# Fitting a nanobody to the loops and strands of a DNA ligase

How does a binder grip a surface that mixes exposed hydrophobic side chains, charged groups and glycine-rich loops? Greasy patches favor being covered, while polar groups need new partners when they lose their water, and glycines offer little but backbone. This site on an ATP-dependent DNA ligase from Hyphomicrobiales poses all of these problems to a 121-residue nanobody.

The target sequence: MQSEAFFIVGYEMSSVFSAGFGLLVLGAYRGADLVHVGSVGTGFKEAEAVRLRKMLDKLRWKRKQPPLPYSGGADVVWVEPTLIAEIEFRAWTADGKLRHPSYKGLRERQDNADVFRLD

The starting nanobody: EVQLVESGGGLVKPGGSLRLSCAASGFTDPILIMAWFRQAPGKEREFVSAIFSNGDTAYVDSVKGRFTISRDNAKNSLYLQMNSLRAEDTAVYYCAAETLATRTYSLKAYWGQGTLVTVSS

Backbone model:
């Protein structure tokens, strides 16, 4: 088990939990480029997911192009990459994604100093 | 293939109890959330309760303290214990599950056929 911090760059709506989300889309920088490193759908407490959704809705990405290249689901709500999540995961896959990620919480201090980088 | 099959509905007097069951089978992707919804005649389907993979639960306010959702992971079954039933609880109750396809990072919802609960004198 490894633990690292990543930017939250978006979420996908849940069809069965409309007050929250179904998953968070995670990013990390390689140089100046933000890269999709995985998406996490487990590890949330219900009340925290609702609170986090309200925070994310205030951070909506304002550009037409997504903040990173993304080949996943079409219904992602993109956000400014400012919130930082602590993620526990098994390993990195061969294609550079998080294997079995689980959300552990938001960082209490939201700054970039200790966020995981791909370079 | 993927199936959600509800059971346990029926006719009950106000103040009574029922226990709904939902048997889940055929899932190959992880289930993130299982939930109960209901649809009363002439109304839109509404959220009743959900249980998350970590065991956390959520309820619509009108059923808090009366309904209890639970899950048996060994049997892959979802339950809804409904106590102190009222006429306004009359509805078709649906089991739902939402999965994550990790290869495509996509969510998919599955729905059962429903089980009728009638609360009437």
């Amino acid at each position: 088990m490894q633990s690292e911090a990543f930017f939250i760059v978006g979420y996908e709506m849940s069809s069965v939990f409309s007050a929250g989300f179904g998953l968070l889309v995670l990013g990390a920088y390689r140089g100046a480029d933000l890269v999709h490193v995985g998406s996490v759908g487990t590890g949330f407490k219900e009340a925290e997911a609702v609170r986090l959704r309200k925070m994310l809705d205030k951070l909506r990405w304002k550009r037409k192009q997504p903040p990173l290249p993304y080949s996943g689901g079409a219904d992602v709500v993109w956000v400014e990459p400012t919130l930082i999540a602590e993620i526990e995961f098994r390993a990195w896959t061969a294609d550079g994604k998080l294997r079995h990620p689980s959300y552990k919480g938001l960082r209490e201090r939201q700054d970039n100093a200790d966020v995981f980088r791909l370079d | 293939e993927v199936q959600l099959v509800e059971s346990g509905g029926g006719l009950v007097k106000p103040g009574g109890s029922l226990r709904l069951s939902c048997a889940a089978s055929g899932f190959t992707d992880p289930i993130l959330i299982m939930a109960w919804f209901r649809q009363a005649p002439g109304k839109e389907r509404e959220f009743v309760s959900a249980i998350f993979s970590n065991g956390d639960t959520a309820y619509v306010d009108s059923v808090k303290g009366r309904f209890t959702i639970s899950r048996d992971n060994a049997k892959n079954s979802l339950y809804l214990q409904m106590n102190s039933l009222r006429a306004e609880d009359t509805a078709v109750y649906y089991c739902a599950a939402e999965t994550l396809a990790t290869r495509t990072y996509s969510l998919k919802a599955y729905w059962g056929q429903g089980t009728l609960v009638t609360v009437s004198s």

Every structure and every effect on binding here comes from computation, not experiment. Residues are numbered sequentially along each chain, not by an antibody scheme. Each variant is built on the best design so far, called the baseline, and compared with it. CDR1, CDR2 and CDR3 are the nanobody's binding loops.

## CDR3 and the target's strands

Following L107P, the target is predicted to be bound far more weakly than by the baseline. The binder's L107, in CDR3, rests against target strand residues E12, G22 and L23, and with proline there the nanobody has no reliable placement. Proline shortens the side chain's reach and restricts the backbone, and either could be responsible.

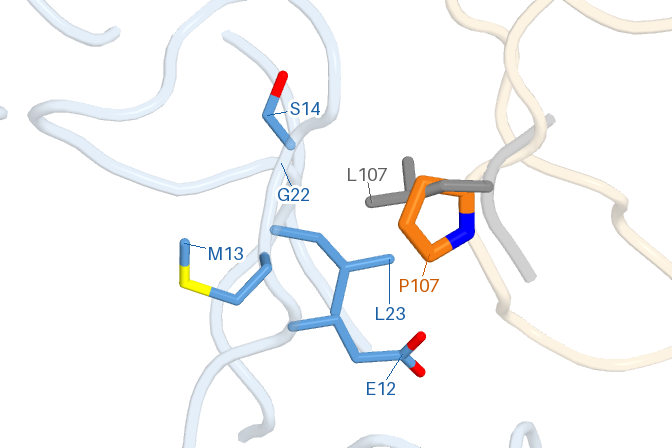
L107P near target E12, G22 and L23, with the old side chain in gray, the new one in orange and target residues in blue. These views use one predicted model apiece and draw its polar contacts as dashes; a bond that most other predictions lack is treated as absent in the text.

The predicted binding outlook for L107G is strongly negative. Glycine removes the side chain that met target E12, G22 and L23, and again no trustworthy complex emerges. Since a rigid residue and a flexible one both fail, the likeliest common cause is the loss of leucine's packing.

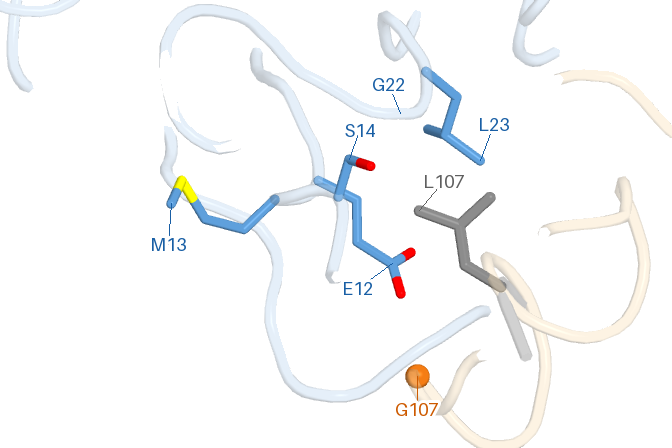
L107G, laid onto the baseline's pose, beside target E12, G22 and L23.

For the T104I+A109S variant, computed binding strength shrinks sharply. Both CDR3 positions start at the fringe: T104 grazes target S71, G72 and G73, and A109 brushes target S15. The variant cannot be placed with confidence, a larger effect than such light contacts explain.

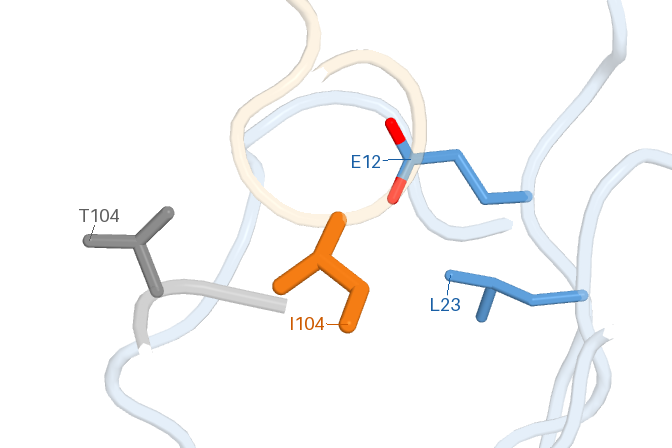
T104I from T104I+A109S, overlaid on the baseline's pose, with target E12 and L23.

According to the prediction, T57A+T104I binds the target far worse than the baseline. The binder's T57, in CDR2, only skims target E46, much as T104 skims the target loop around G73. Both swaps remove a hydroxyl, but without a dependable pose their new contacts are unknown.

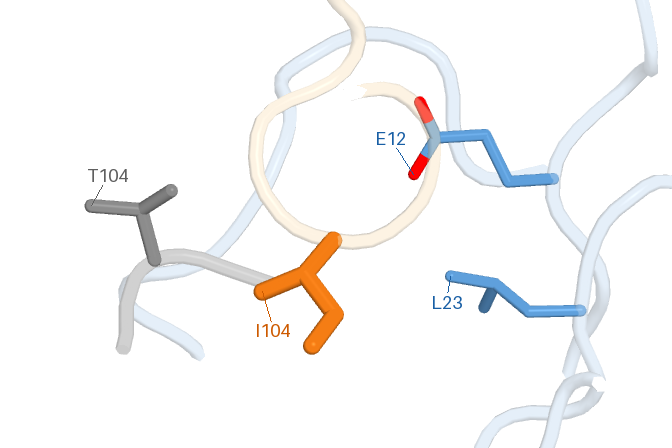
T104I from T57A+T104I, superimposed on the baseline's pose, with target E12 and L23.

P30E+T104I is expected to weaken binding greatly. The binder's P30, in CDR1, has no consistent contact with the target, although a proline can help shape a loop. The variant's position on the target is again uncertain.

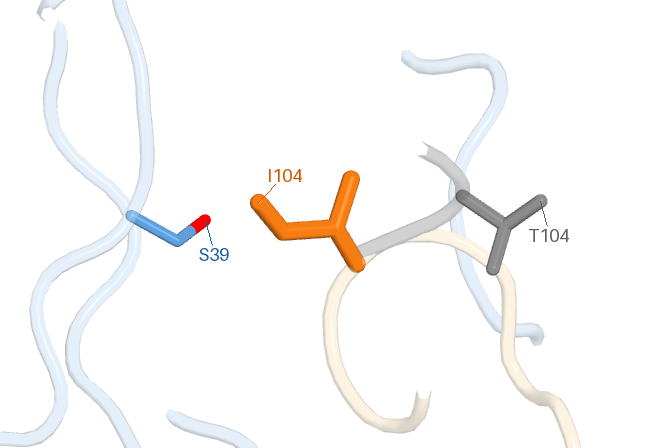
T104I from P30E+T104I, shown with target S39.

Following L100F+T104I, modelled binding falls far below the baseline. The binder's L100, in CDR3, lightly touches target L23, and the variant with the larger ring finds no convincing fit. T104I is common to all four of these paired losses, making it the main suspect, perhaps because threonine's hydroxyl or smaller size suits the loop. It is never tried alone, however, so its partners are not cleared.

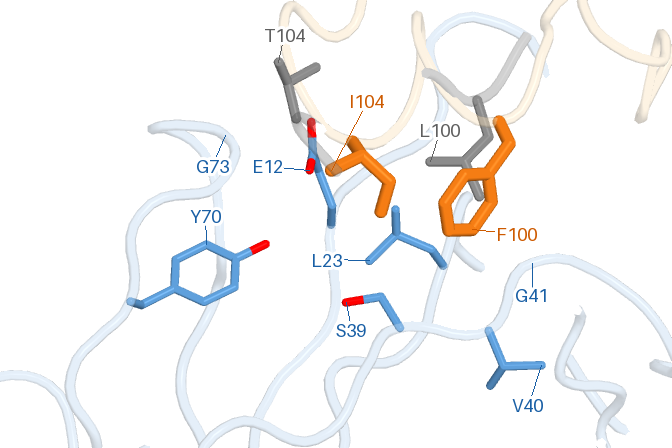
L100F+T104I, laid onto the baseline's pose, among target residues including L23, S39, Y70 and G73.

## CDR1 and the rim of the interface

For L32Y, the computed binding outlook is negative. The binder's L32, in CDR1, lies against target G41, whereas the tyrosine variant has no well-defined pose. Packing on glycine means approaching the backbone closely, which may leave too little room for a long, rigid phenol. The starting design remains the baseline.

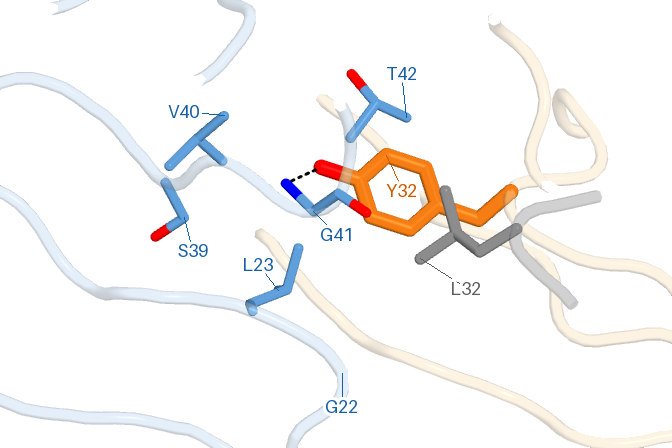
L32Y beside target S39, V40, G41 and T42.

For the T57N+T102E variant, predicted binding strength grows substantially. In CDR2, N57 skims target E46 just as threonine did. In CDR3, position 102 goes from having no stable contact to grazing target H100, and the nearby binder residue L100 now packs against target L23.

Glutamate can be a good partner for histidine, and contact between leucines buries hydrophobic surface, so a better-seated CDR3 is a plausible explanation. Neither swap is isolated, though. Both are carried into the new baseline.

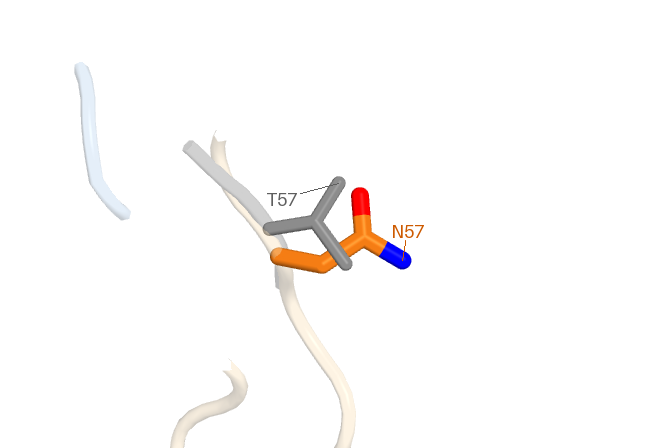
T57N, with no target residue near enough to be drawn.

## Around the target's E46, and back to the strands

According to the prediction, A58R binds far worse than this baseline. The small A58 in CDR2 sits against E46, a helical residue of the target. Arginine keeps that contact, adds a salt bridge to it and reaches target F17. Elsewhere, binder F47 also meets target F17, while binder Y105 gains a backbone hydrogen bond to target Y70 and packing against target K97.

The cost appears in the rest of CDR2. F52 loses target E46, and D56 loses both its packing against target K45 and its hydrogen bond to the target's E46 backbone. The long arginine seems to displace an arrangement worth more than an exposed salt bridge.

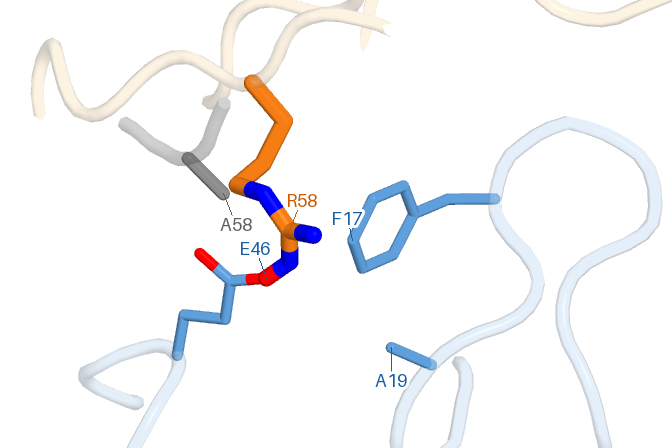
A58R with target F17, A19 and E46.

Y105F+L107M is expected to weaken binding severely, although the local CDR3 contacts look healthy. F105 retains tyrosine's packing against target H36, G38 and S39, and adds target K97 and a backbone-to-backbone hydrogen bond with target G73. M107 covers target E12, G22 and L23 as leucine did.

Farther away, binder I33 parts from target F17, and binder D56 again loses its bond to the target's E46 backbone. These conservative swaps may shift the whole nanobody, but their effects cannot be separated.

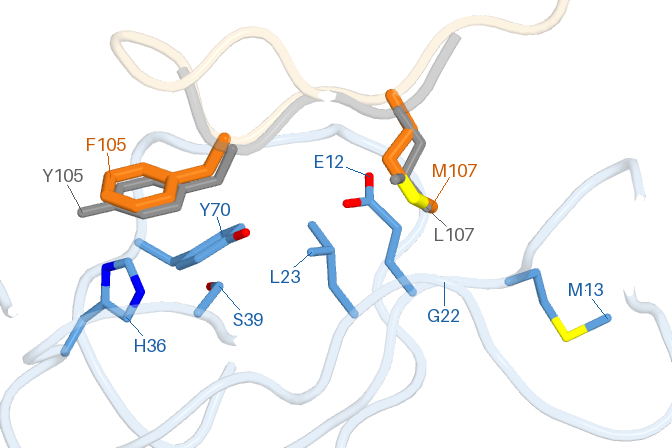
Y105F+L107M among target E12, G22, L23, H36 and S39.

Following D56T+L107D, the target is predicted to be held far less well. The swaps replace the CDR2 aspartate that engages target K45 and E46, and the CDR3 leucine that covers target E12, G22 and L23. No credible pose results. Placing an acid beside target E12 probably adds repulsion to lost packing, though the change at binder position 56 may also contribute.

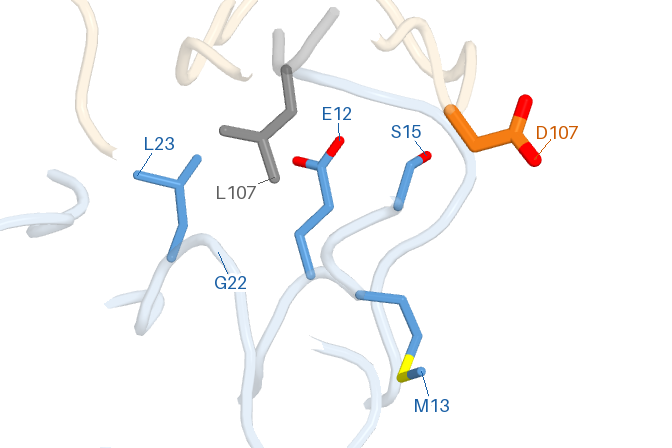
L107D, overlaid on the baseline's pose, near target E12, G22 and L23.

## The target's V16 and F17, and the CDR2 flank

The modelled binding outlook for I33L is strongly negative. In CDR1, I33 spans target V16 and F17, while leucine reaches only V16. The binder's framework residue W111 also loses its contact with that valine. Isoleucine and leucine have the same atoms but branch at different points, so this patch appears sensitive to shape as well as hydrophobicity.

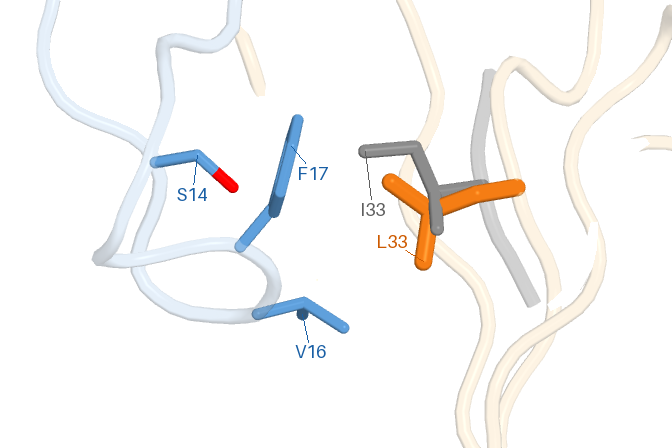
I33L next to target S14, V16 and F17.

For the N57A variant, computed binding strength grows, and alanine joins E102 in the baseline. Like asparagine, it only brushes target E46 from CDR2. The one contact change is that binder I33 loses target F17, so the contacts do not explain the gain.

The result does suggest that this F17 contact is dispensable, and that its loss alone did not sink I33L. It also shows that alanine can work at binder position 57, which adds to the suspicion of T104I in the earlier pairing, although the background differs.

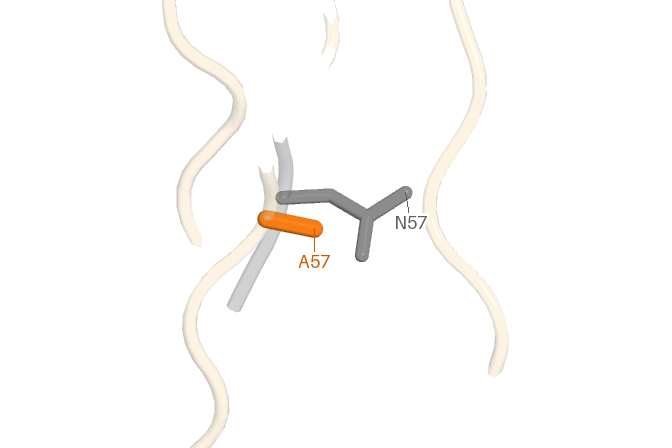
N57A, with no target residue within drawing distance.

According to the prediction, F52Y+S53N binds worse than the updated baseline. In CDR2, the ring at 52 keeps target F17 but trades target E46 for F44. N53 forms a hydrogen bond to target T42, which serine had only grazed. Binder F47 and A58 both gain contact with target F17, while binder W111 separates from target V16. The gains around CDR2 may come at the expense of the fit around that valine.

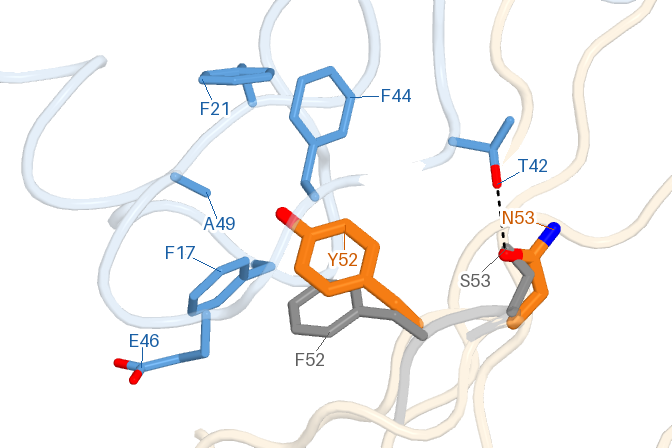
F52Y+S53N with target F17, T42, F44 and E46.

N54I+E102H is expected to leave binding about as it is. In CDR2, N54's hydrogen bond to the backbone of target F44 gives way to isoleucine packing along target G43, F44 and K45. In CDR3, H102 loses glutamate's light touch on target H100. Binder D56 also ends up near the like charge of target E46. New packing may offset the polar losses, but neither swap is known to be neutral alone, and neither is kept.

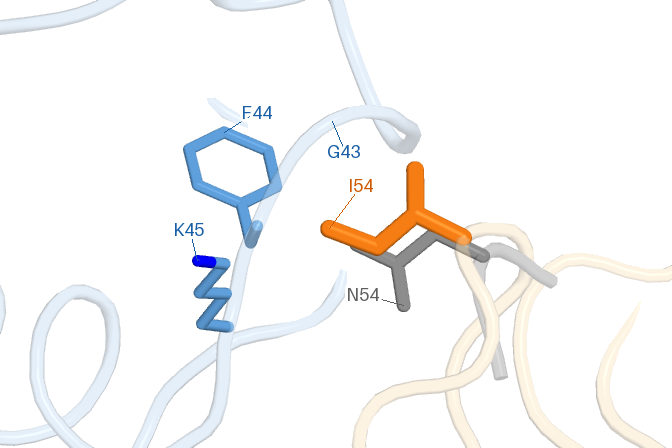
N54I alongside target G43, F44 and K45.

## CDR3 and the target's serine loop

Following E98L+E102D, predicted binding is far weaker than the baseline's. The binder's E98, near the start of CDR3, packs against target S14 and V16 and hydrogen-bonds to target S14 and the backbone of S15. Leucine's side chain cannot form these bonds, and D102 shortens the acid that grazed target H100. The variant has no reliable pose. Losing E98 is the likelier cause, though this pair cannot establish it.

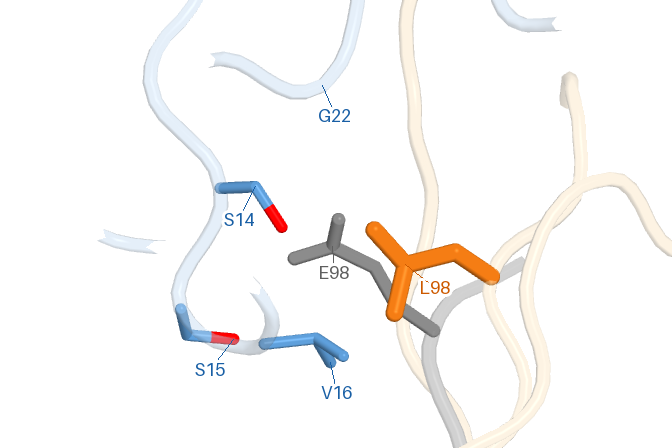
E98L beside target S14, S15, V16 and G22.

For E98T alone, the computed outlook is strongly negative. Threonine still hydrogen-bonds to target S14, but loses the bond to the target's S15 backbone and the packing against its S14 and V16. Binder F52 picks up target K45, while binder W111 once more leaves target V16. Polarity alone seems insufficient here, and glutamate's reach and carboxylate probably both matter.

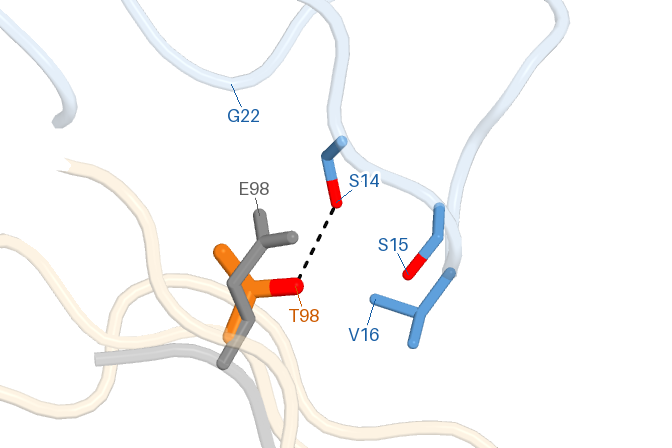
E98T beside target S14, S15, V16 and G22.

## The whole interface

The best design carries T57A+T102E relative to the start. It is predicted to bind far better than the starting nanobody, and its interface is modelled with confidence.

Its sequence: EVQLVESGGGLVKPGGSLRLSCAASGFTDPILIMAWFRQAPGKEREFVSAIFSNGDAAYVDSVKGRFTISRDNAKNSLYLQMNSLRAEDTAVYYCAAETLAERTYSLKAYWGQGTLVTVSS

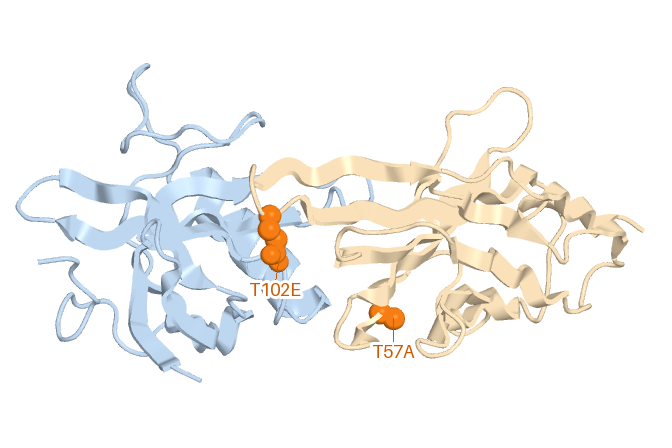
The final complex, with the target in pale blue, the binder in pale orange and the side chains changed by T57A+T102E as orange spheres.

The predictions favor preserving the central contacts and adjusting the rim. At the target's S14 to V16 loop, they favor a long, hydrogen-bonding glutamate at binder position 98, with the binder's branched I33 and aromatic F37 and W111 around the valine. Against the target's strands, they favor binder leucines at 100 and 107 and the ring of Y105. The binder's L32 is best left against target G41, and so is T104 beside target G73, where the two backbones share a hydrogen bond in the final model.

Along target F44 to E46, the favored CDR2 has an aromatic F52, a small A58 and a D56 that hydrogen-bonds to the backbone. Binder position 54 may accept either hydrogen bonding or hydrophobic packing. At the rim, the best combination seen is a small alanine at 57 with an acidic glutamate at 102.

The predictions argue against stripping the hydrophobic side chain from binder position 107, shortening 98, changing the branching at 33, adding bulk at 32 or 58 and, probably, placing isoleucine at 104. They also favor caution about any new contact that costs the binder its D56 hydrogen bond or pulls its W111 away from target V16.